Q: The target is an oxidoreductase from Hyphomicrobiales, probably involved in sulfite reduction, and this sequence may be just one domain of it: MSDKAHTPSLWTLDGFKENAYTRVETLEDGAASARMLVTLETFLSFEDAQREMIISRIGVELQPGEAVDALLPYLARLPMIALAFPAYTDGRSYSKAQLLRERHGYKGELRATGDVLLDQVAHMLRVGFTVLEVSHQPTIERLARGDLGGIAHAYQPAARTAPASGGYSWRRLAG

The starting design is a 65-residue minibinder: NGQALREYRRARSYFMELLRKEGGSMSAKRIREWLAILSSLRVAVIEEEEEERRERGEYPHHHHQ

Structure prediction before any mutation:
Amino acid sequence: MSDKAHTPSLWTLDGFKENAYTRVETLEDGAASARMLVTLETFLSFEDAQREMIISRIGVELQPGEAVDALLPYLARLPMIALAFPAYTDGRSYSKAQLLRERHGYKGELRATGDVLLDQVAHMLRVGFTVLEVSHQPTIERLARGDLGGIAHAYQPAARTAPASGGYSWRRLAG
Amino acid sequence: NGQALREYRRARSYFMELLRKEGGSMSAKRIREWLAILSSLRVAVIEEEEEERRERGEYPHHHHQ
């Protein structure tokens, strides 16, 4: 069921949208697409003339360990930058988003990719992400009905009952 | 207003001149990369033309339909 209904995978405050970018590893792999999403390494590997001719159609994805500095000469021309979130504990992509928006005035699309979960959505919007790439089905369903994750429920299942200590086996589930 | 068409024409002119000047020394891989850039820009031109038709009349035959 979900594989057929999963056409929209990009979310914005205006709802889900089509993904205009095709993630590719090389220029040759992008020949059939009007817009390509490439790695930083691939982007920097283009010849200067190649880059100049196609840059208005290129998005670049940065991993958390990759600095924005390599993109600074291109910020006025890049239509999209994606920042990856391979783990929620890595705060570098939040810091990069804030740096791009606040210090460098980046006006293009700023896309969050990787593991995007509902609890991160508010912070991502706050630091300047405008498009979220979501693949976690429960998160997609909640976003579709307007739930933006402002609730700090903390997962507390009702299975938790009275605590115990020592090596004792405890309340199991209740919640 | 025809930005993809201008980009395509610019890239094609640059590549044709590059071939004339350096074609014998270009690797096959480098040639395929340039052809991919031109192909991608052609797809963009087609998409731009389709979008312009929609904006003019929402149908392909908007002039005198």

How does it sit on the target?

A: Every structure and binding outcome here comes from computation, not measurement. Two binder helices cover a mostly helical target patch between L27 and R57. On helix 1, E7 reaches target S56 and R57, while R10, A11 and Y14 gather around target M53. Helix 2 forms salt bridges from R30 and R32 to target E47 and E28, respectively, lays W34 and I37 against the surface, and passes target A31 with the small residues A36, S39 and S40.

Q: With that design as the baseline, which way, if any, would W34M move binding?

A: Sharply downward, by prediction. W34 rests against target A49, Q50 and M53, whereas the methionine variant cannot be placed with confidence. A slim, flexible side chain probably cannot replace the broad indole surface.

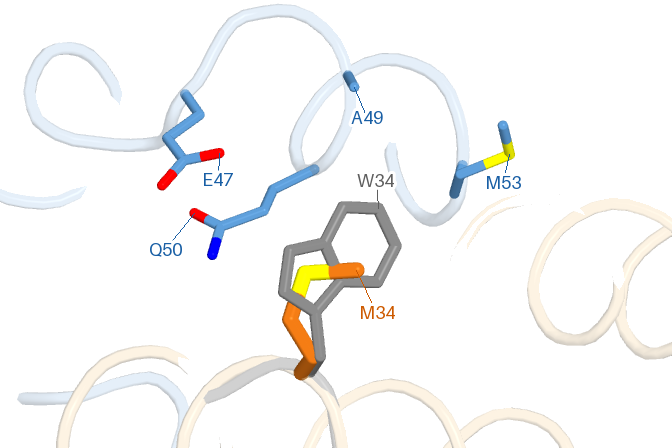
W34M is overlaid on the earlier pose, with the old side chain gray, the new one orange, and target E47, A49, Q50 and M53 blue. Only one of the repeated predictions is pictured each time, with dashes for its possible hydrogen bonds; the text counts only contacts that most of the models share.

Q: Would A4L+R10P, both in helix 1, help or hurt?

A: The pair is predicted to hurt. Binder position 4 only grazes target R57 before and after, while proline gives up most of R10's contact with target M53. Proline also disrupts helices, making it the likelier culprit, though this round does not separate the substitutions.

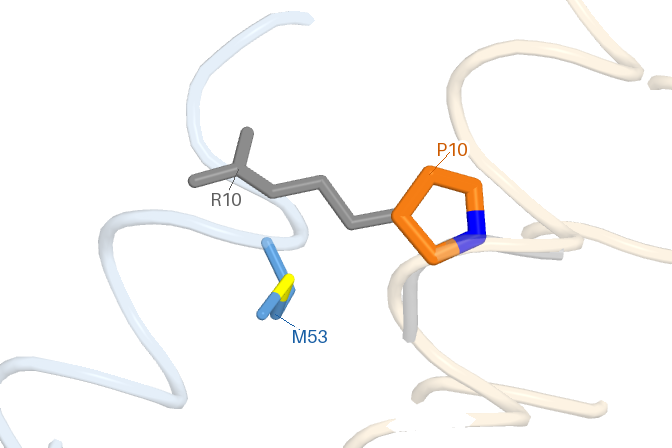
R10P is shown beside target M53.

Q: I need a binder at least as good as the baseline. Does E7H clear that bar?

A: No, it is predicted to fall far short. E7 hydrogen-bonds to target S56 and forms a salt bridge with target R57. Histidine holds no stable contact, and the binder sits differently, suggesting that the carboxylate helps anchor helix 1.

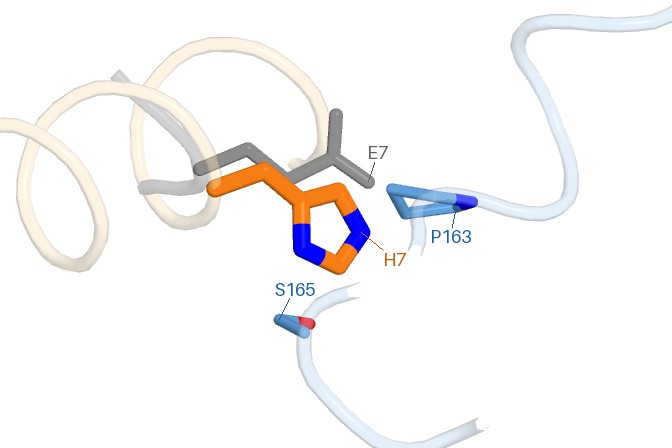
E7H is shown with the binders superimposed, near target P163 and S165.

Q: Does E7Y lose affinity for the target?

A: Yes, predicted affinity drops. The links to target S56 and R57 disappear, tyrosine finds no lasting partner, and the pose changes. Its hydroxyl can form hydrogen bonds, but presumably cannot stand in for a negative charge facing arginine.

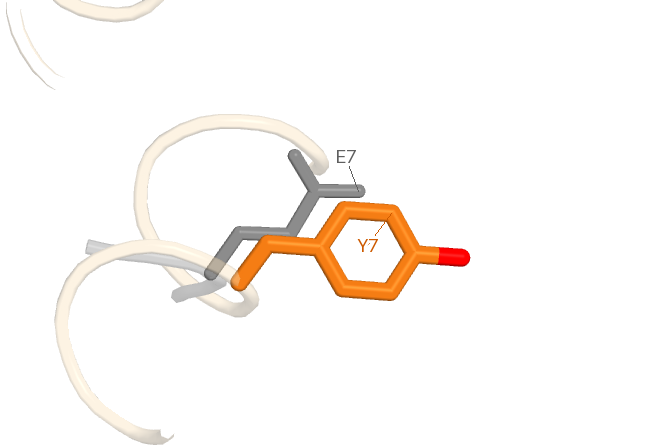
E7Y is shown with the binders superimposed and no target residue close enough to draw.

Q: How does W34R compare with the baseline?

A: It probably underperforms, according to the modelling. Tryptophan's packing against target A49, Q50 and M53 is gone, and arginine has no consistent contact in the altered pose. A charged, flexible chain seems a poor match for a surface that accommodates a flat aromatic ring.

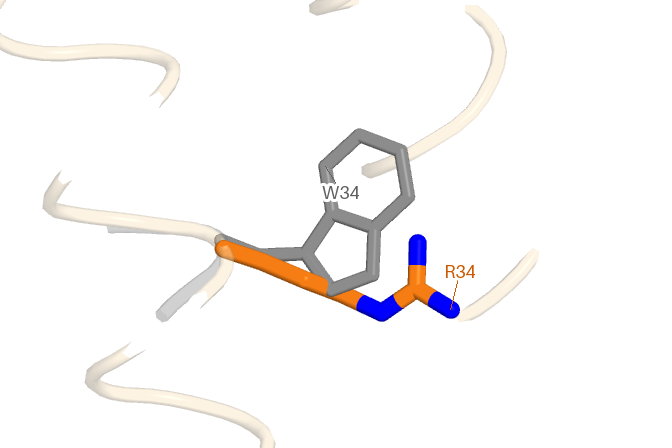
W34R is shown in an overlay of the binders, with no target residue in drawing range.

Q: In what direction would S39D, in helix 2, shift binding?

A: Steeply downward in the prediction. S39 nestles against target A31 and hydrogen-bonds to its backbone; with aspartate, no reliable pose emerges. A larger, charged group is probably hard to accommodate so close to that backbone.

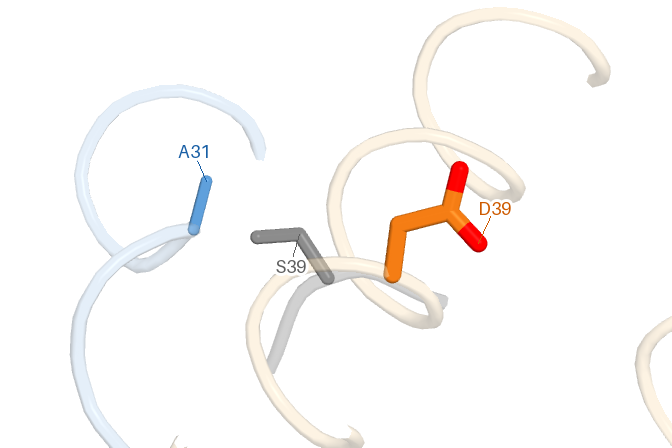
S39D is overlaid on the earlier pose beside target A31.

Q: Would R10L+R32H help the interaction or hurt it?

A: It is expected to hurt. R10 leaves target M53, and R32's salt bridge to target E28 is lost. The binder settles elsewhere, with L10 against target W170 and H32 brushing target A122 and G149. Either substitution could be responsible.

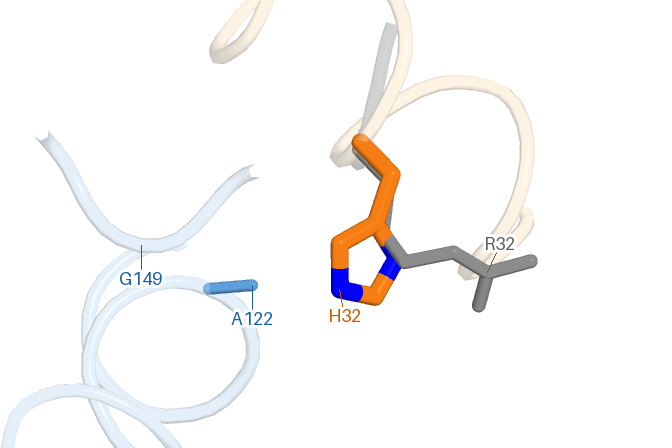
R32H is shown with the binders superimposed, near target A122 and G149.

Q: Is N1P at least as good as the baseline?

A: Yes, it is predicted to surpass it, and becomes the new baseline. Neither asparagine nor proline keeps a target contact from this loop position at the binder's N-terminus, so contacts do not explain the gain.

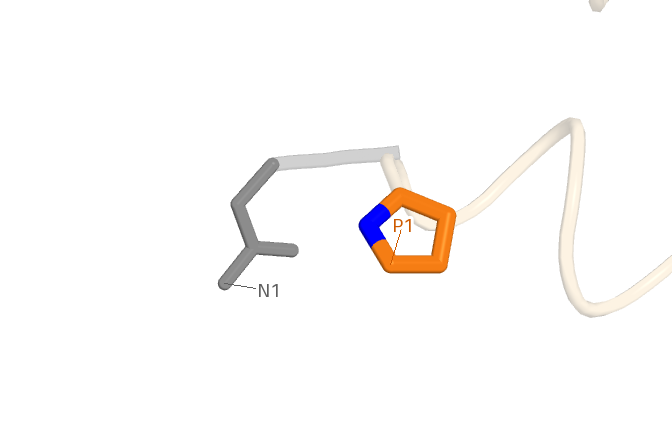
N1P is shown in an overlay of the binders, with no target residue near enough to draw.

Q: Does R32A+E33Y, in helix 2, cost any affinity?

A: Yes, the computed loss is large, and the variant has no dependable pose. In the baseline, R32 pairs with target E28, while E33 lies against target L27 and hydrogen-bonds to target Q50. Replacing E33 might ease repulsion from nearby target E47, but the lost polar links or tyrosine's bulk apparently matter more. Neither substitution can be blamed individually.

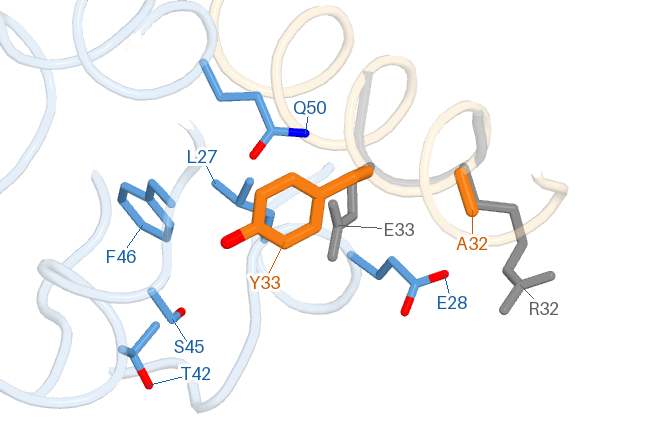
R32A+E33Y is overlaid on the earlier pose among target L27, E28, T42, S45, F46 and Q50.

Q: How would you rate I37H against the baseline?

A: It probably does far worse, going by the prediction. I37, midway along the contact face of helix 2, fits against target L27, Q50 and I54. Histidine merely skims target A159 and A162 in a different pose. A polar ring likely suits the leucine and isoleucine of the original site poorly.

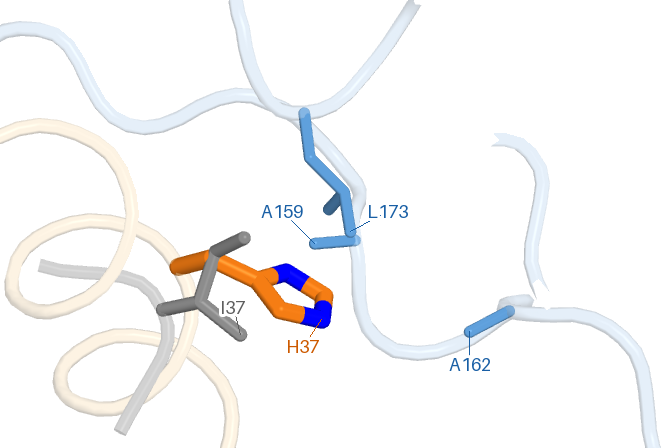
I37H is shown with the binders superimposed, near target A159, A162 and L173.

Q: Which way, if any, would S39A+Y59E move binding?

A: Upward, as modelled, and both join N1P in the baseline. A39 still touches target A31 without serine's hydrogen bond, so that bond appears dispensable. Alanine is small and favors helices, which may suit a spot where aspartate fares badly. Binder position 59, in a loop, has no persistent target contact either way, but the gain belongs to the pair.

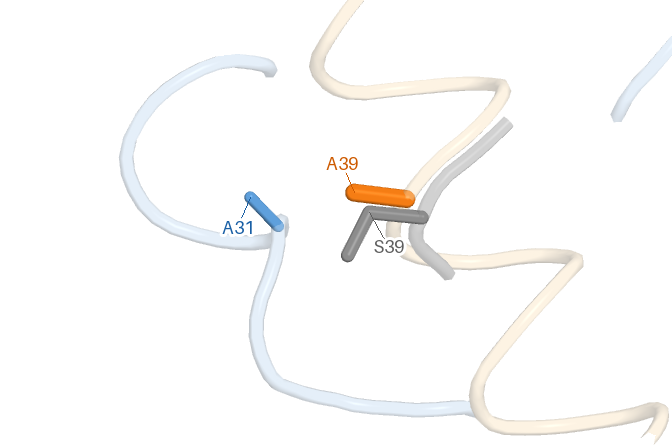
S39A is shown beside target A31.

Q: Would E52A, in the binder's helix 2, help or hurt?

A: It is predicted to help, and is carried forward. Neither side chain engages the target steadily, so the contacts offer no explanation. Alanine might stabilize this glutamate-rich stretch of helix, but that is conjecture.

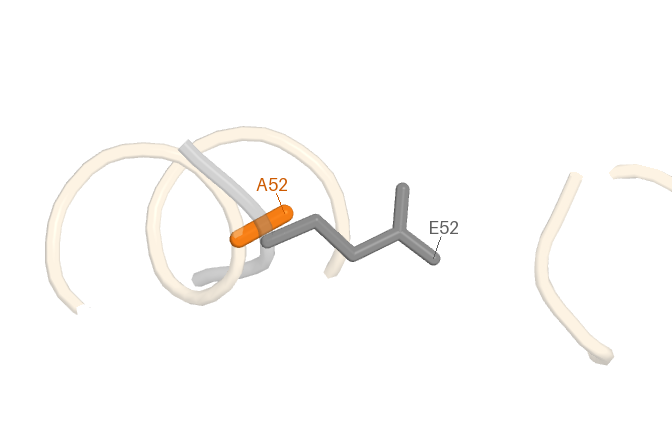
The binder's E52A is shown with no target residue close enough to draw.

Q: Does E7L+A36G meet the bar set by this baseline?

A: No, it misses by a wide margin in the prediction. E7's links to target S56 and R57 go, as does A36's packing against target E28 and A31. In a different pose, L7 meets target Y155, R160 and W170, while G36 grazes target G150, I151 and H153. Both the lost charge and glycine's tendency to loosen helices could contribute.

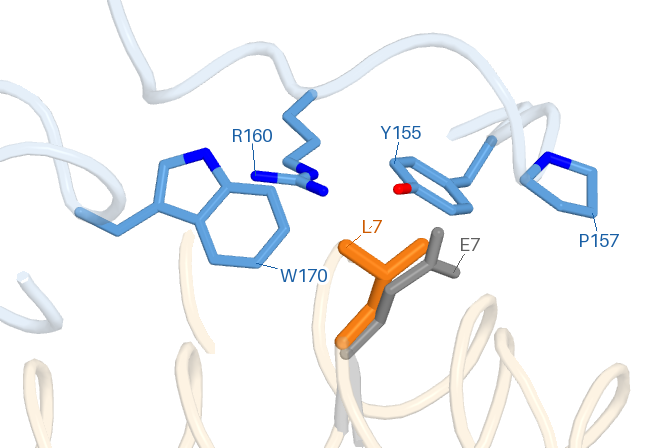
E7L is shown with the binders superimposed, near target Y155, P157, R160 and W170.

Q: Does E7D+S40N give up affinity?

A: Yes, modelled affinity falls. Aspartate keeps the charge but is one carbon shorter, and only brushes target S56, with no salt bridge to target R57. N40 retains serine's hydrogen bonds to the backbone of target A31 and S33, adds one to target G30 and touches target I54, while binder V43 loses contact with target S33. The shorter reach at position 7 may outweigh those additions, or asparagine may itself crowd the site.

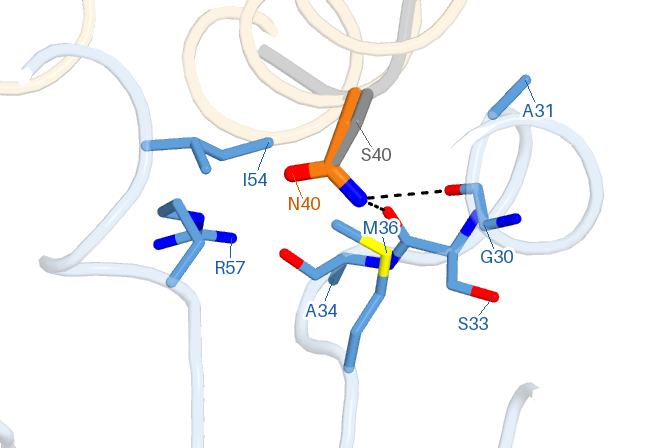
S40N is shown among target G30, A31, S33, A34, M36, I54 and R57.

Q: How does L41P measure up to the baseline?

A: It is expected to underperform badly. L41 has only glancing contact with target M53 and R57, yet the proline variant has no trustworthy placement. Proline lacks the backbone NH that a helix needs, so it probably distorts helix 2, which carries most of the interface.

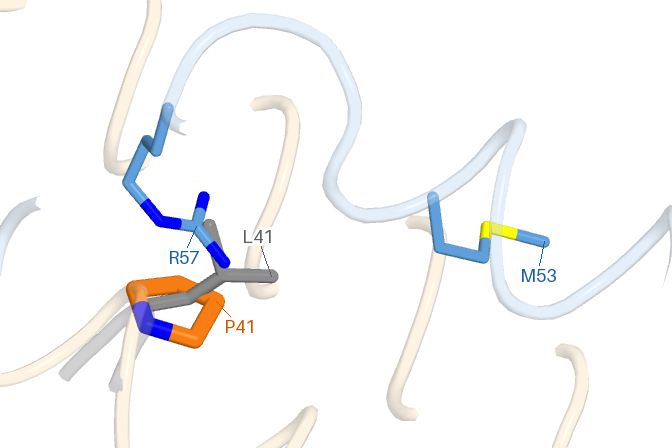
L41P is shown with target M53 and R57.

Q: In what direction, if any, would R10F take binding?

A: Far downward, by prediction. In the current baseline, R10 lies against target E52 and M53 and forms a salt bridge with that glutamate. Phenylalanine keeps only the M53 contact, which suggests that nonpolar packing alone cannot replace arginine's reach and charge.

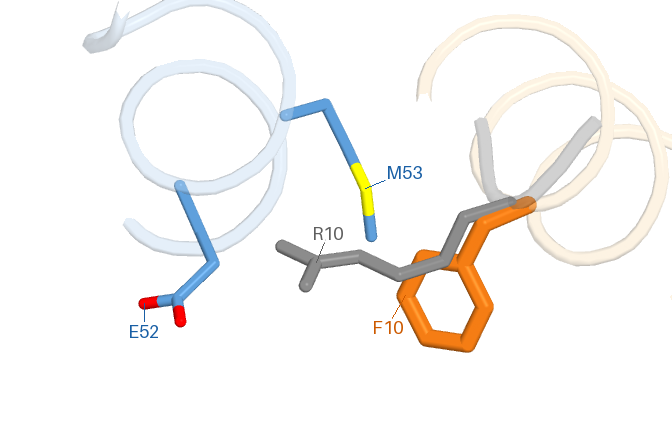
R10F is shown beside target E52 and M53.

Q: Which design comes out best overall?

A: The one carrying N1P+S39A+E52A+Y59E, which has a confidently modelled interface and is predicted to bind far better than the start. Its sequence is: PGQALREYRRARSYFMELLRKEGGSMSAKRIREWLAILASLRVAVIEEEEEARRERGEEPHHHHQ

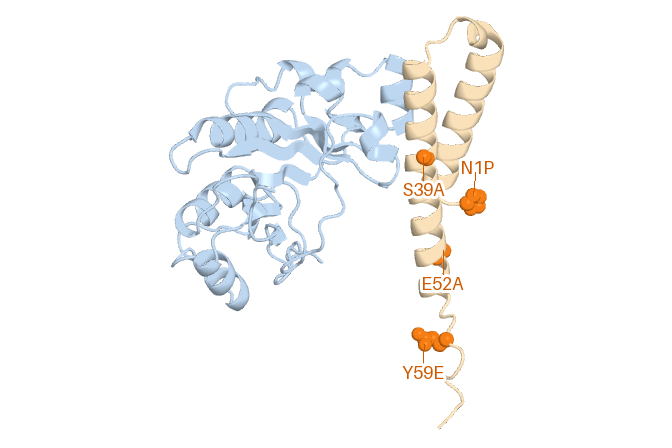
The whole final complex is shown with the target pale blue, the binder pale orange, and side chains that differ from the start as orange spheres.

Q: What does this target want from a binder?

A: The predictions favor a nonpolar center flanked by complementary charges. At the center, they prefer a broad aromatic at binder position 34, over target A49, Q50 and M53, and a branched aliphatic at 37, against target L27 and I54. Around it, they favor glutamate at 7 for target S56 and R57, and arginine at 10 for target E52 and M53. Binder R32 and E33 also look worth keeping, though that evidence comes from paired substitutions, and the salt bridge from binder R30 is untested.

Near target A31, the favored design has small side chains: alanine at 36 and 39, and serine at 40. Away from the interface, it carries P1, A52 and E59, whose roles the contacts leave open. The predictions argue against aspartate at 39, a polar ring at 37, trading away the salt bridges, and proline within either helix, most clearly at 41.